# Substitutions in a minibinder against a bacterial phosphatase domain

A cysteine at the end of a strand, within the signature motif of tyrosine phosphatases, is the landmark of this site. The target is the tyrosine specific protein phosphatases domain-containing protein from a Verrucomicrobiota bacterium.

Target sequence: MRITVTDHARPLDDEVDRFILAVRALPQDTWTHFHCEAGRGRTTTFMVLYDMLRNAAHVSLEDIVRRQKLLGYNYDVLRPTEPGDWKAPYTDDRIAFVRAFYNYARGNPDGRLRLWSEWLKSGAQ

Starting binder, 85 residues: GLEVMVYIVSDDFGLLIVTVKNPSEKQMELLQKALKSERLSDMVEWMELVARENRNSPDAVFISDEGELTSDELLEKLEEYKRRQ

This is the structural model for those sequences.
Amino acid sequence: MRITVTDHARPLDDEVDRFILAVRALPQDTWTHFHCEAGRGRTTTFMVLYDMLRNAAHVSLEDIVRRQKLLGYNYDVLRPTEPGDWKAPYTDDRIAFVRAFYNYARGNPDGRLRLWSEWLKSGAQ
Amino acid sequence: GLEVMVYIVSDDFGLLIVTVKNPSEKQMELLQKALKSERLSDMVEWMELVARENRNSPDAVFISDEGELTSDELLEKLEEYKRRQ
Repeated sequence: MRITVTDHARPLDDEVDRFILAVRALPQDTWTHFHCEAGRGRTTTFMVLYDMLRNAAHVSLEDIVRRQKLLGYNYDVLRPTEPGDWKAPYTDDRIAFVRAFYNYARGNPDGRLRLWSEWLKSGAQ
Repeated sequence: GLEVMVYIVSDDFGLLIVTVKNPSEKQMELLQKALKSERLSDMVEWMELVARENRNSPDAVFISDEGELTSDELLEKLEEYKRRQ
């Protein structure tokens, strides 16, 4: 049950910050691989976040989401769940998060300037 | 040098991020095997080798849902996984 909910929910802010710290420490030419055994929604979300950290300054949100769907597990992180589905509040929240993170990443290449939680506190959304 | 990051999501581990700087030839062989097979068990074999070869070394970093892991903590998680198989 918990892993199923996690697959549909956005990452927690401290998880996002830890991910940014890892990406911030890596050269641009780091070889990366995202392995998904289960939880394609969560995996694709982090693939999108990584792509955003590297490319959001020059690539649209829609293009990033489309290419990660095609290159990965055929999962569209911006697709809403049907109204009334128990997953809908989680997926709606994740869609809002993905859009906000795109705005963060455009101004914070490689997460180098501020962590995500710091950007949220600054109100620069 | 070469830096590698593998980001893993599974029912068994949740989130697990493994980074390694300048991986050995054997580590790369195991990684390539895991990428080709797409089996978690092969990825586990790769992670075990990375953890064993990088004890107390800054050349590898292991991050889980619960925070950063030492090599021994990662090896313990991987042993638990193997017992359940």

Every structure and outcome here is computed, and none comes from an experiment. The starting binder has no reliably predicted position on the target. Each candidate is made from the best design so far, and its substitutions carry forward only if it ranks higher.

## L40R

Problem. Would L40R outcompete the starting design for the target?

Solution. No, it is predicted to lose. Arginine puts a charge in place of a hydrophobic leucine in the binder's second helix. Neither version docks convincingly, so contacts cannot explain the difference.

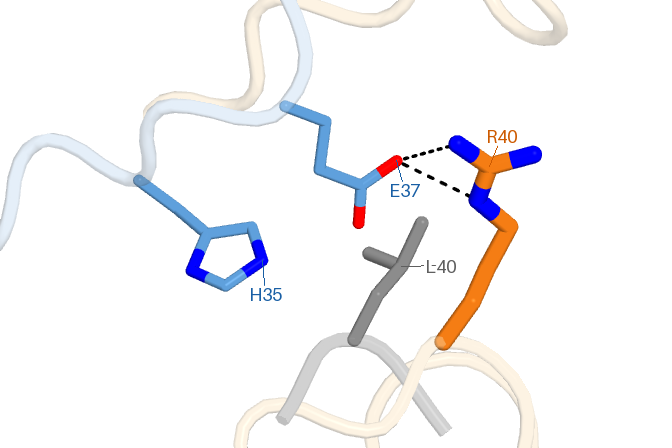
L40R, with the old side chain in gray, the new one in orange, and target His35 and Glu37 in blue. These views use one predicted model apiece and draw its polar contacts as dashes; a bond that most other predictions lack is treated as absent in the text.

## L35A

Problem. How does L35A alter the way the binder recognises the target?

Solution. Predicted recognition improves, and L35A is kept. The binder now takes a definite position, with Ala35 in its first helix resting on target His33. The smaller side chain may let the helix settle against the target strand more easily than leucine does.

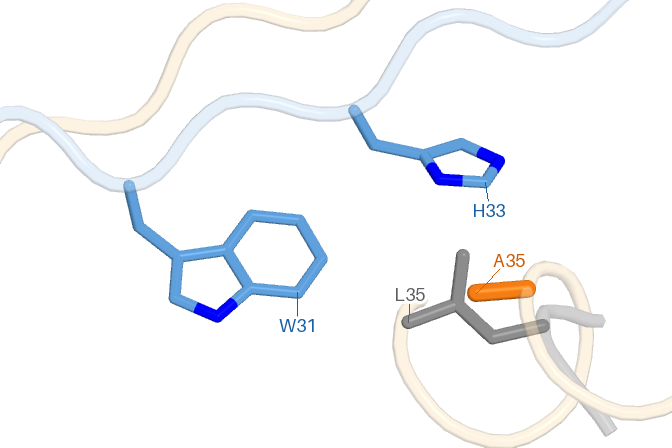
L35A beside target Trp31 and His33.

## D11G

Problem. Which binds more tightly, the D11G candidate or the best design so far?

Solution. Neither; their predicted binding is about equal. The binder's loop residue Asp11 only grazes target Ile3 and Ala38, and glycine only grazes target Arg2. Binder Ile63 also leaves target Arg18, at no evident cost.

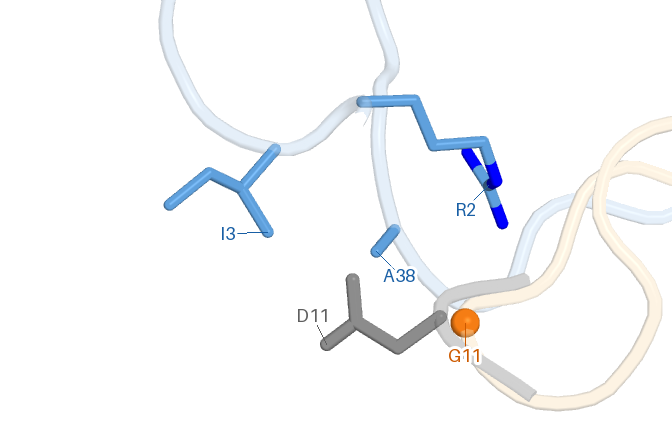
D11G with target Arg2, Ile3 and Ala38.

## V4W

Problem. Is V4W harmful or helpful to the complex?

Solution. Very harmful, according to the prediction. Val4, in the binder's first strand, lies against target Trp31, whereas the tryptophan version finds no dependable placement. There is probably too little room for so large a ring.

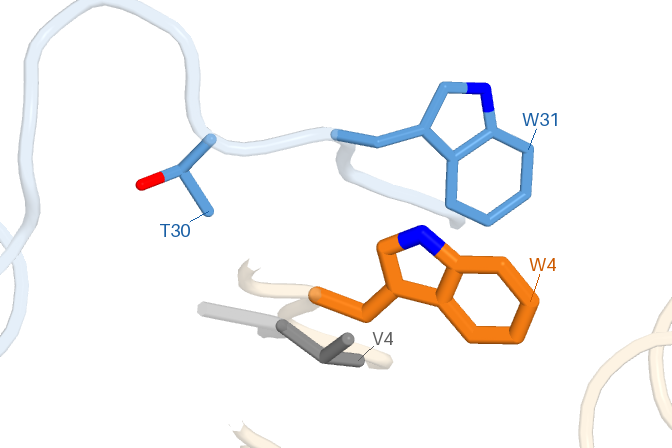
V4W near target Thr30 and Trp31.

## D11P

Problem. Would D11P beat the best design so far in competition for the target?

Solution. Plausibly not; they are modelled as evenly matched. Proline turns the binder loop's glancing contact with target Ala38 into closer packing. Since flexible glycine and rigid proline both match aspartate, this position seems to matter little.

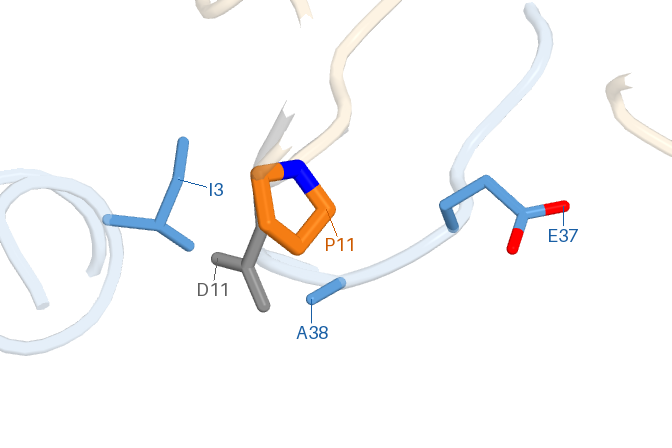
D11P with target Ile3, Glu37 and Ala38.

## V9H+E38Q

Problem. What does V9H+E38Q do to recognition of the target?

Solution. Predicted recognition worsens. In the binder's first strand, His9 keeps valine's backbone hydrogen bonds to target His35 and Glu37, but lies against target Cys36 and Arg42 instead of Thr43. Binder loop residue 38 brushes target His35 before and after, adding faint contacts with His33 and Tyr73 as glutamine.

Binder Tyr7 gains contact with target Cys36 and a hydrogen bond to Arg42, while binder Asp65 loses its salt bridge to that arginine and binder Ala35 leaves target His33. These losses may outweigh the gains, but neither substitution can be blamed alone.

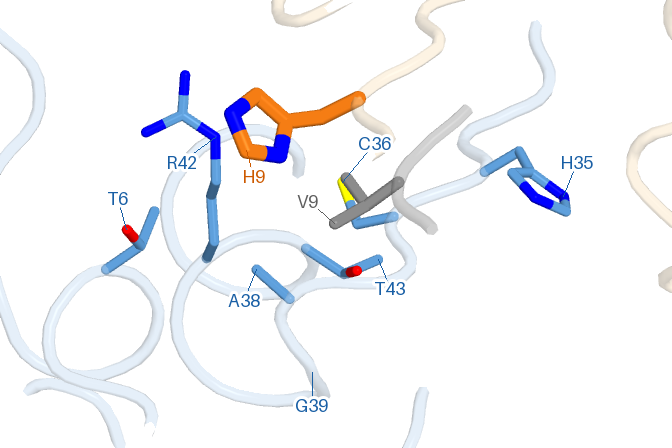
V9H among target His35, Cys36, Arg42 and Thr43.

## Y7S+S10V+I63E

Problem. Between Y7S+S10V+I63E and the best design so far, which binds more tightly?

Solution. The best design so far, by a wide predicted margin. In the binder's first strand, Tyr7 meets target Phe19, Phe34 and Phe46, and Ser10 skims target Glu37 and Ala38. In its third strand, Ile63 leans on target Arg18. With all three changed, no credible complex forms. Lost hydrophobic packing is a possible cause, though the effects cannot be separated.

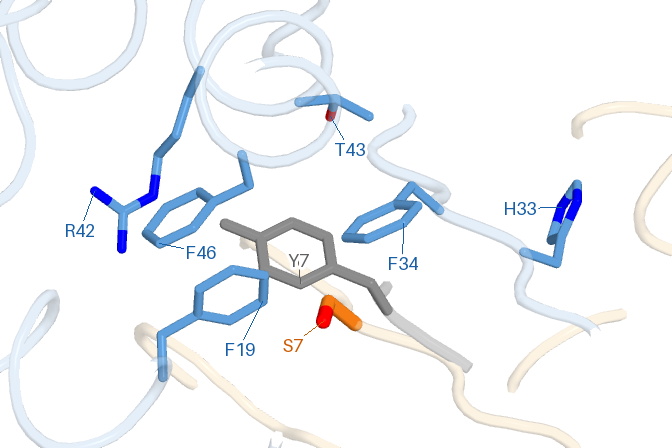
Y7S with target Phe19, Phe34 and Phe46.

## M5Y

Problem. Does M5Y help or harm the complex?

Solution. It is predicted to do severe harm. Binder Met5 pairs its backbone with target Trp31 and His33, while its side chain fits among target Phe19, Leu26, Thr32, Phe34 and Tyr50. Tyrosine leaves the binder without a settled position, suggesting that this pocket accepts a flexible chain more readily than a rigid ring with a polar tip.

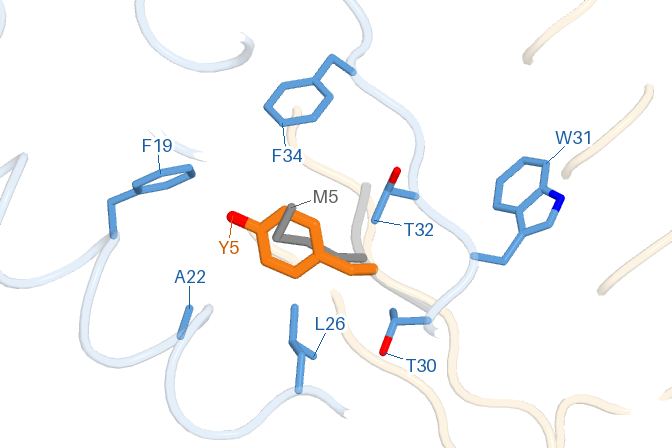
M5Y among target Phe19, Leu26, Thr32 and Phe34.

## Y7F

Problem. Would Y7F outcompete the best design so far?

Solution. Yes, by a large predicted margin, and it is kept. Binder Phe7 retains tyrosine's contacts with target Phe19, Phe34 and Phe46, and its backbone bonds to target His33 and His35. Removing the hydroxyl probably spares the cost of burying a polar group among these rings. Elsewhere, binder Glu3 reaches target Thr30 and binder Leu15 reaches target Phe46, while binder Met5 leaves target Phe34.

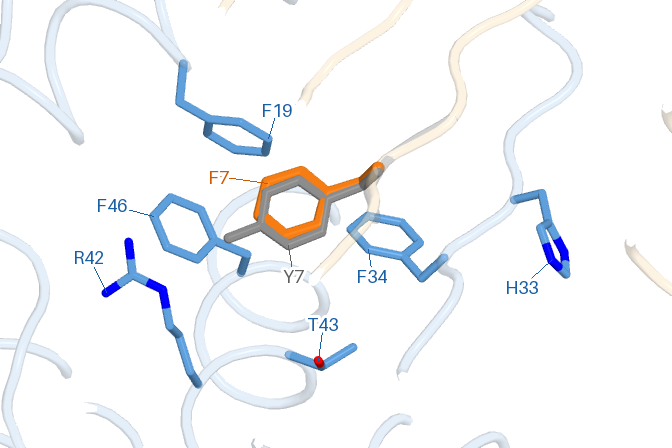
Y7F with target Phe19, Phe34 and Phe46.

## D65I

Problem. How does D65I affect recognition?

Solution. Modelled recognition worsens. The binder's loop residue Asp65 forms a salt bridge with target Arg42, despite sitting near the like charge of target Glu15. Isoleucine rests against Glu15 and keeps a backbone hydrogen bond to target Arg18, but cannot form the bridge. Binder Glu3 also leaves target Thr30. A hydrophobic side chain may be poorly suited to this charged patch.

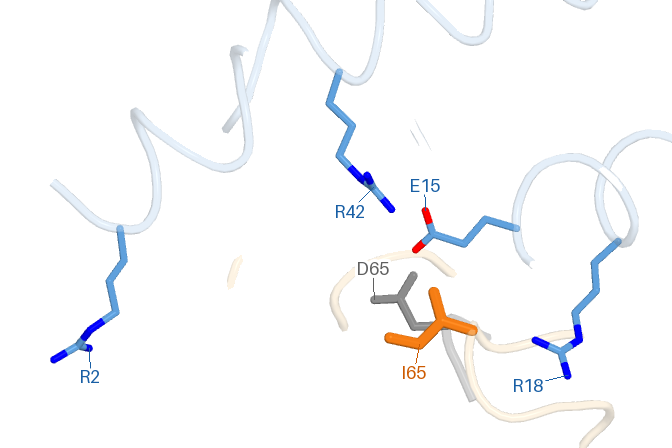
D65I near target Glu15, Arg18 and Arg42.

## E3T+A35I

Problem. Which holds the target more tightly, E3T+A35I or the best design so far?

Solution. The candidate is predicted to, so both substitutions carry forward. In the binder's first strand, Thr3 keeps contact with target Pro27 and Thr30 and the backbone bond to Trp31, but gives up Leu26. Binder Ile35 spans target Trp31 and His33, where alanine reaches only His33. Binder Leu31 leaves that tryptophan, and binder Asp11 settles on target Ile3.

Isoleucine's branching may fit where leucine's does not, so size alone seems not to govern position 35. The credit, however, belongs to the pair.

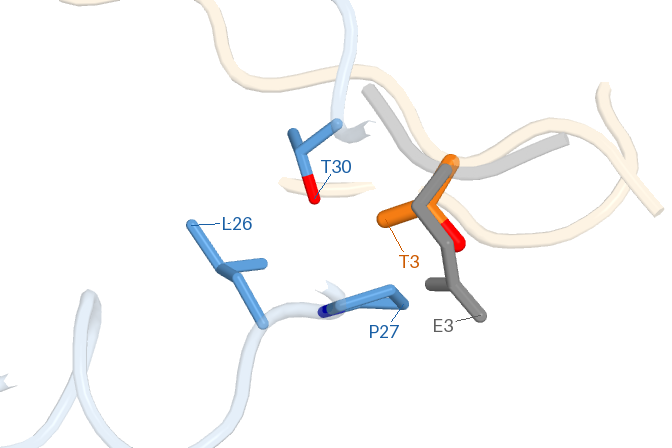
E3T beside target Leu26, Pro27 and Thr30.

## V9F+D65S

Problem. Is V9F+D65S helpful or harmful?

Solution. Neither; the prediction is roughly neutral. Binder Phe9 keeps its backbone bonds and trades target Thr43 for Ala38, Gly39 and Arg42. Binder Ser65 gives up the links to target Arg18 and Arg42, but replaces repulsion from Glu15 with a hydrogen bond and packing. Gains and losses may cancel.

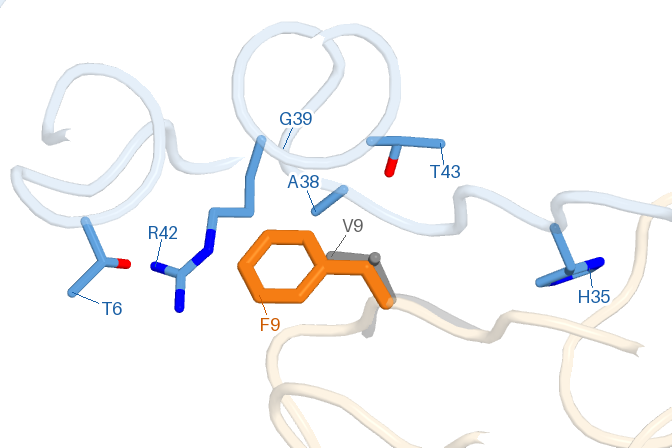
V9F with target Ala38, Gly39, Arg42 and Thr43.

## T3Y+M5Y

Problem. Would T3Y+M5Y win the target from the best design so far?

Solution. No, it is expected to lose heavily. Binder Thr3 lies against target Pro27 and Thr30, and binder Met5 against target Leu26, Thr32 and Tyr50. With two tyrosines, no reliable docking remains. M5Y does similar damage alone, so it may suffice here, and the effect of T3Y is unknown.

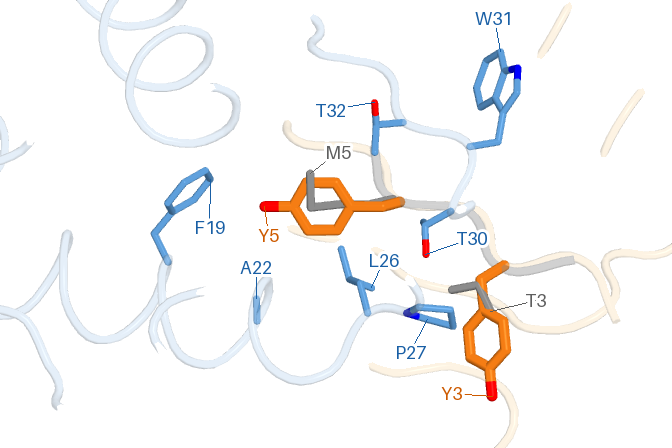
T3Y+M5Y near target Leu26, Pro27, Thr30 and Thr32.

## V9M

Problem. How does recognition change with V9M?

Solution. It improves in the model, and V9M is kept. Binder Met9 preserves the backbone bonds to target His35 and Glu37 and shifts its packing from Thr43 to Arg42, while binder Phe7 takes up target Thr43. A flexible nonpolar chain may suit the hydrocarbon part of the arginine. Histidine and phenylalanine reach it too, but their accompanying substitutions cloud the comparison.

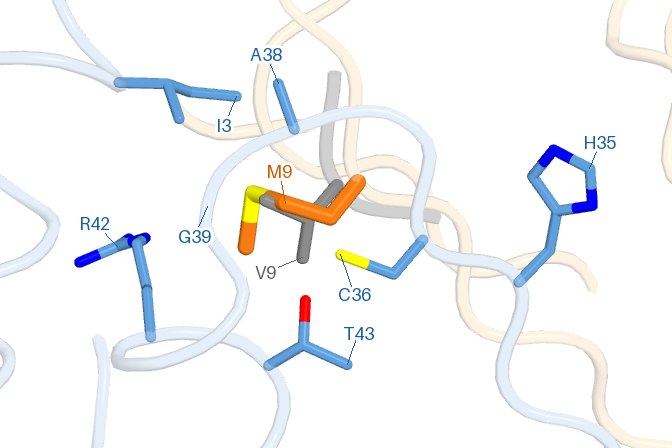
V9M with target His35, Cys36, Arg42 and Thr43.

## D65E

Problem. Compare D65E with the best design so far: which binds more tightly?

Solution. Neither; computed binding looks equivalent. The longer acid in the binder's loop keeps the salt bridge to target Arg42, the backbone bond to Arg18 and the unfavorable closeness to Glu15. The extra length seems to change little.

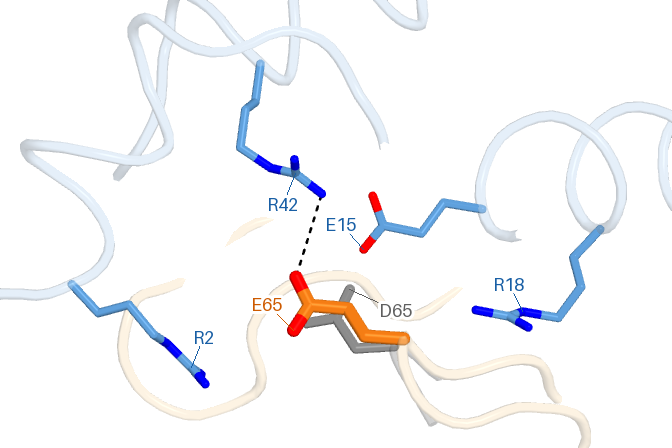
D65E near target Glu15, Arg18 and Arg42.

## F7T

Problem. Does F7T harm or help the complex?

Solution. Neither; it is predicted to be about neutral, so phenylalanine stays. Binder Thr7 keeps the backbone bonds and contact with target Phe34, but loses Phe19, Thr43 and Phe46. Neighbours may compensate: binder Met5 moves from target Phe34, which it has by now regained, to Phe19 and Val23, and binder Met9 reaches target Thr43. Binder Asp65 loses its salt bridge.

Neither ring nor bridge appears essential here. Threonine also has a hydroxyl, so tyrosine's drawback presumably lies in where its long side chain places that group.

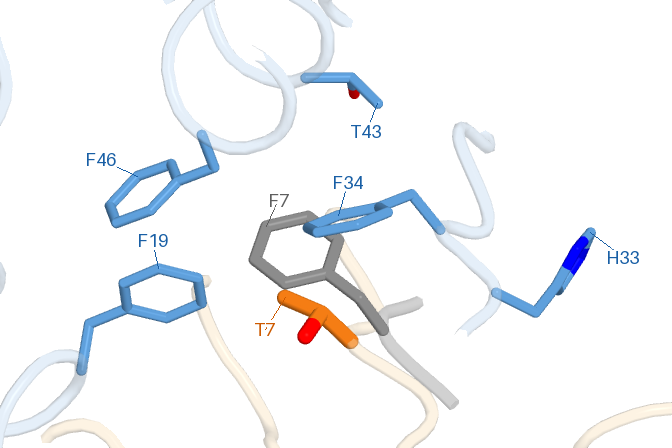
F7T with target Phe19, Phe34, Thr43 and Phe46.

## M5N+S10M

Problem. Would M5N+S10M outcompete the best design so far?

Solution. No, it is predicted to fall behind. Binder Asn5 retains the backbone pairing and target Leu26, but loses Thr32, Phe34 and Tyr50. Binder Met10 finds no lasting partner, whereas serine lies against target Glu37. Binder Phe7 shifts from target Thr43 and Phe46 to Thr32 and Tyr50, binder Met9 picks up target Thr43, and binder Ile17 leaves target Phe19. Short, polar asparagine probably underfills the pocket, though S10M may share the blame.

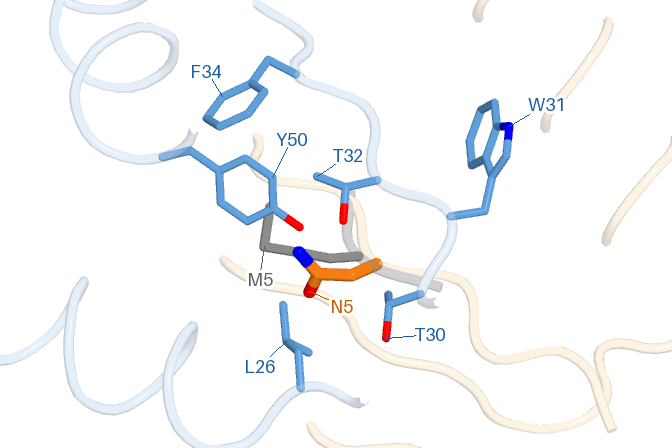
M5N among target Leu26, Thr32, Phe34 and Tyr50.

## L15M+T19I+M43Y

Problem. How does L15M+T19I+M43Y alter recognition?

Solution. Predicted recognition improves, and all three are kept. In the binder's second strand, Met15 and Ile19 touch target Phe46 and Leu26 respectively, as their predecessors do. In its second helix, Tyr43 keeps methionine's contact with target His35 and adds packing and a hydrogen bond to His33. Binder Met9 gains target Cys36 and Gly39, while binder Phe7 leaves target Phe19. The new hydrogen bond and a more hydrophobic partner for target Leu26 could both help, but no substitution is tested alone.

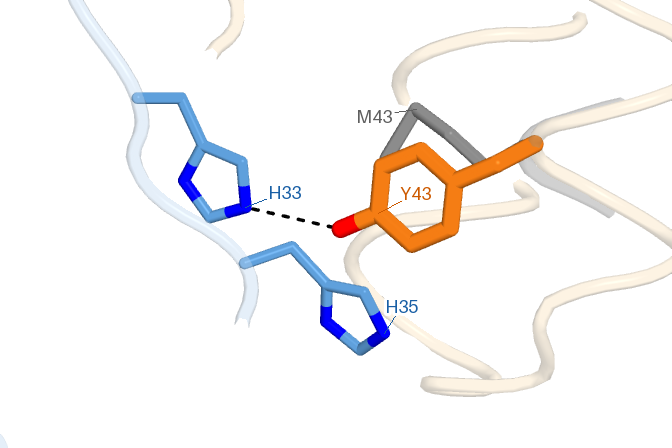
M43Y beside target His33 and His35.

## What this target wants from a binder

The best design overall carries E3T+Y7F+V9M+L15M+T19I+L35I+M43Y. It ranks far above the start, with a confidently predicted interface.

Final sequence: GLTVMVFIMSDDFGMLIVIVKNPSEKQMELLQKAIKSERLSDYVEWMELVARENRNSPDAVFISDEGELTSDELLEKLEEYKRRQ

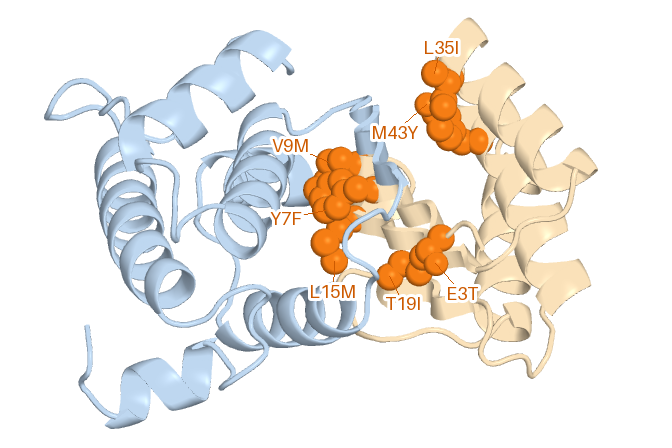
The whole final complex, with the target pale blue, the binder pale orange and side chains that differ from the start as orange spheres.

The predictions favor a binder strand that pairs with the target from Trp31 to Glu37, through the backbones of binder positions 3, 5, 7 and 9. Along it they favor compact valine at 4, flexible methionine at 5 and 9, and phenylalanine at 7, where threonine also serves between the two methionines. Threonine fits at 3.

Around this strand, the favored binder lays hydrophobic residues 15, 17 and 19 on target Phe46, Phe19 and Leu26. Binder Ile35 and Tyr43 cover target Trp31, His33 and His35, although both owe their support to combined substitutions. Either acid suits binder position 65, near target Arg42, and binder position 11 is permissive.

In the binder, the predictions disfavor tryptophan at 4, tyrosine at 5 or 7, leucine at 35, arginine at 40 and isoleucine at 65. Asparagine at 5, serine at 7 and histidine at 9 are less certain risks, since each appears only alongside other substitutions.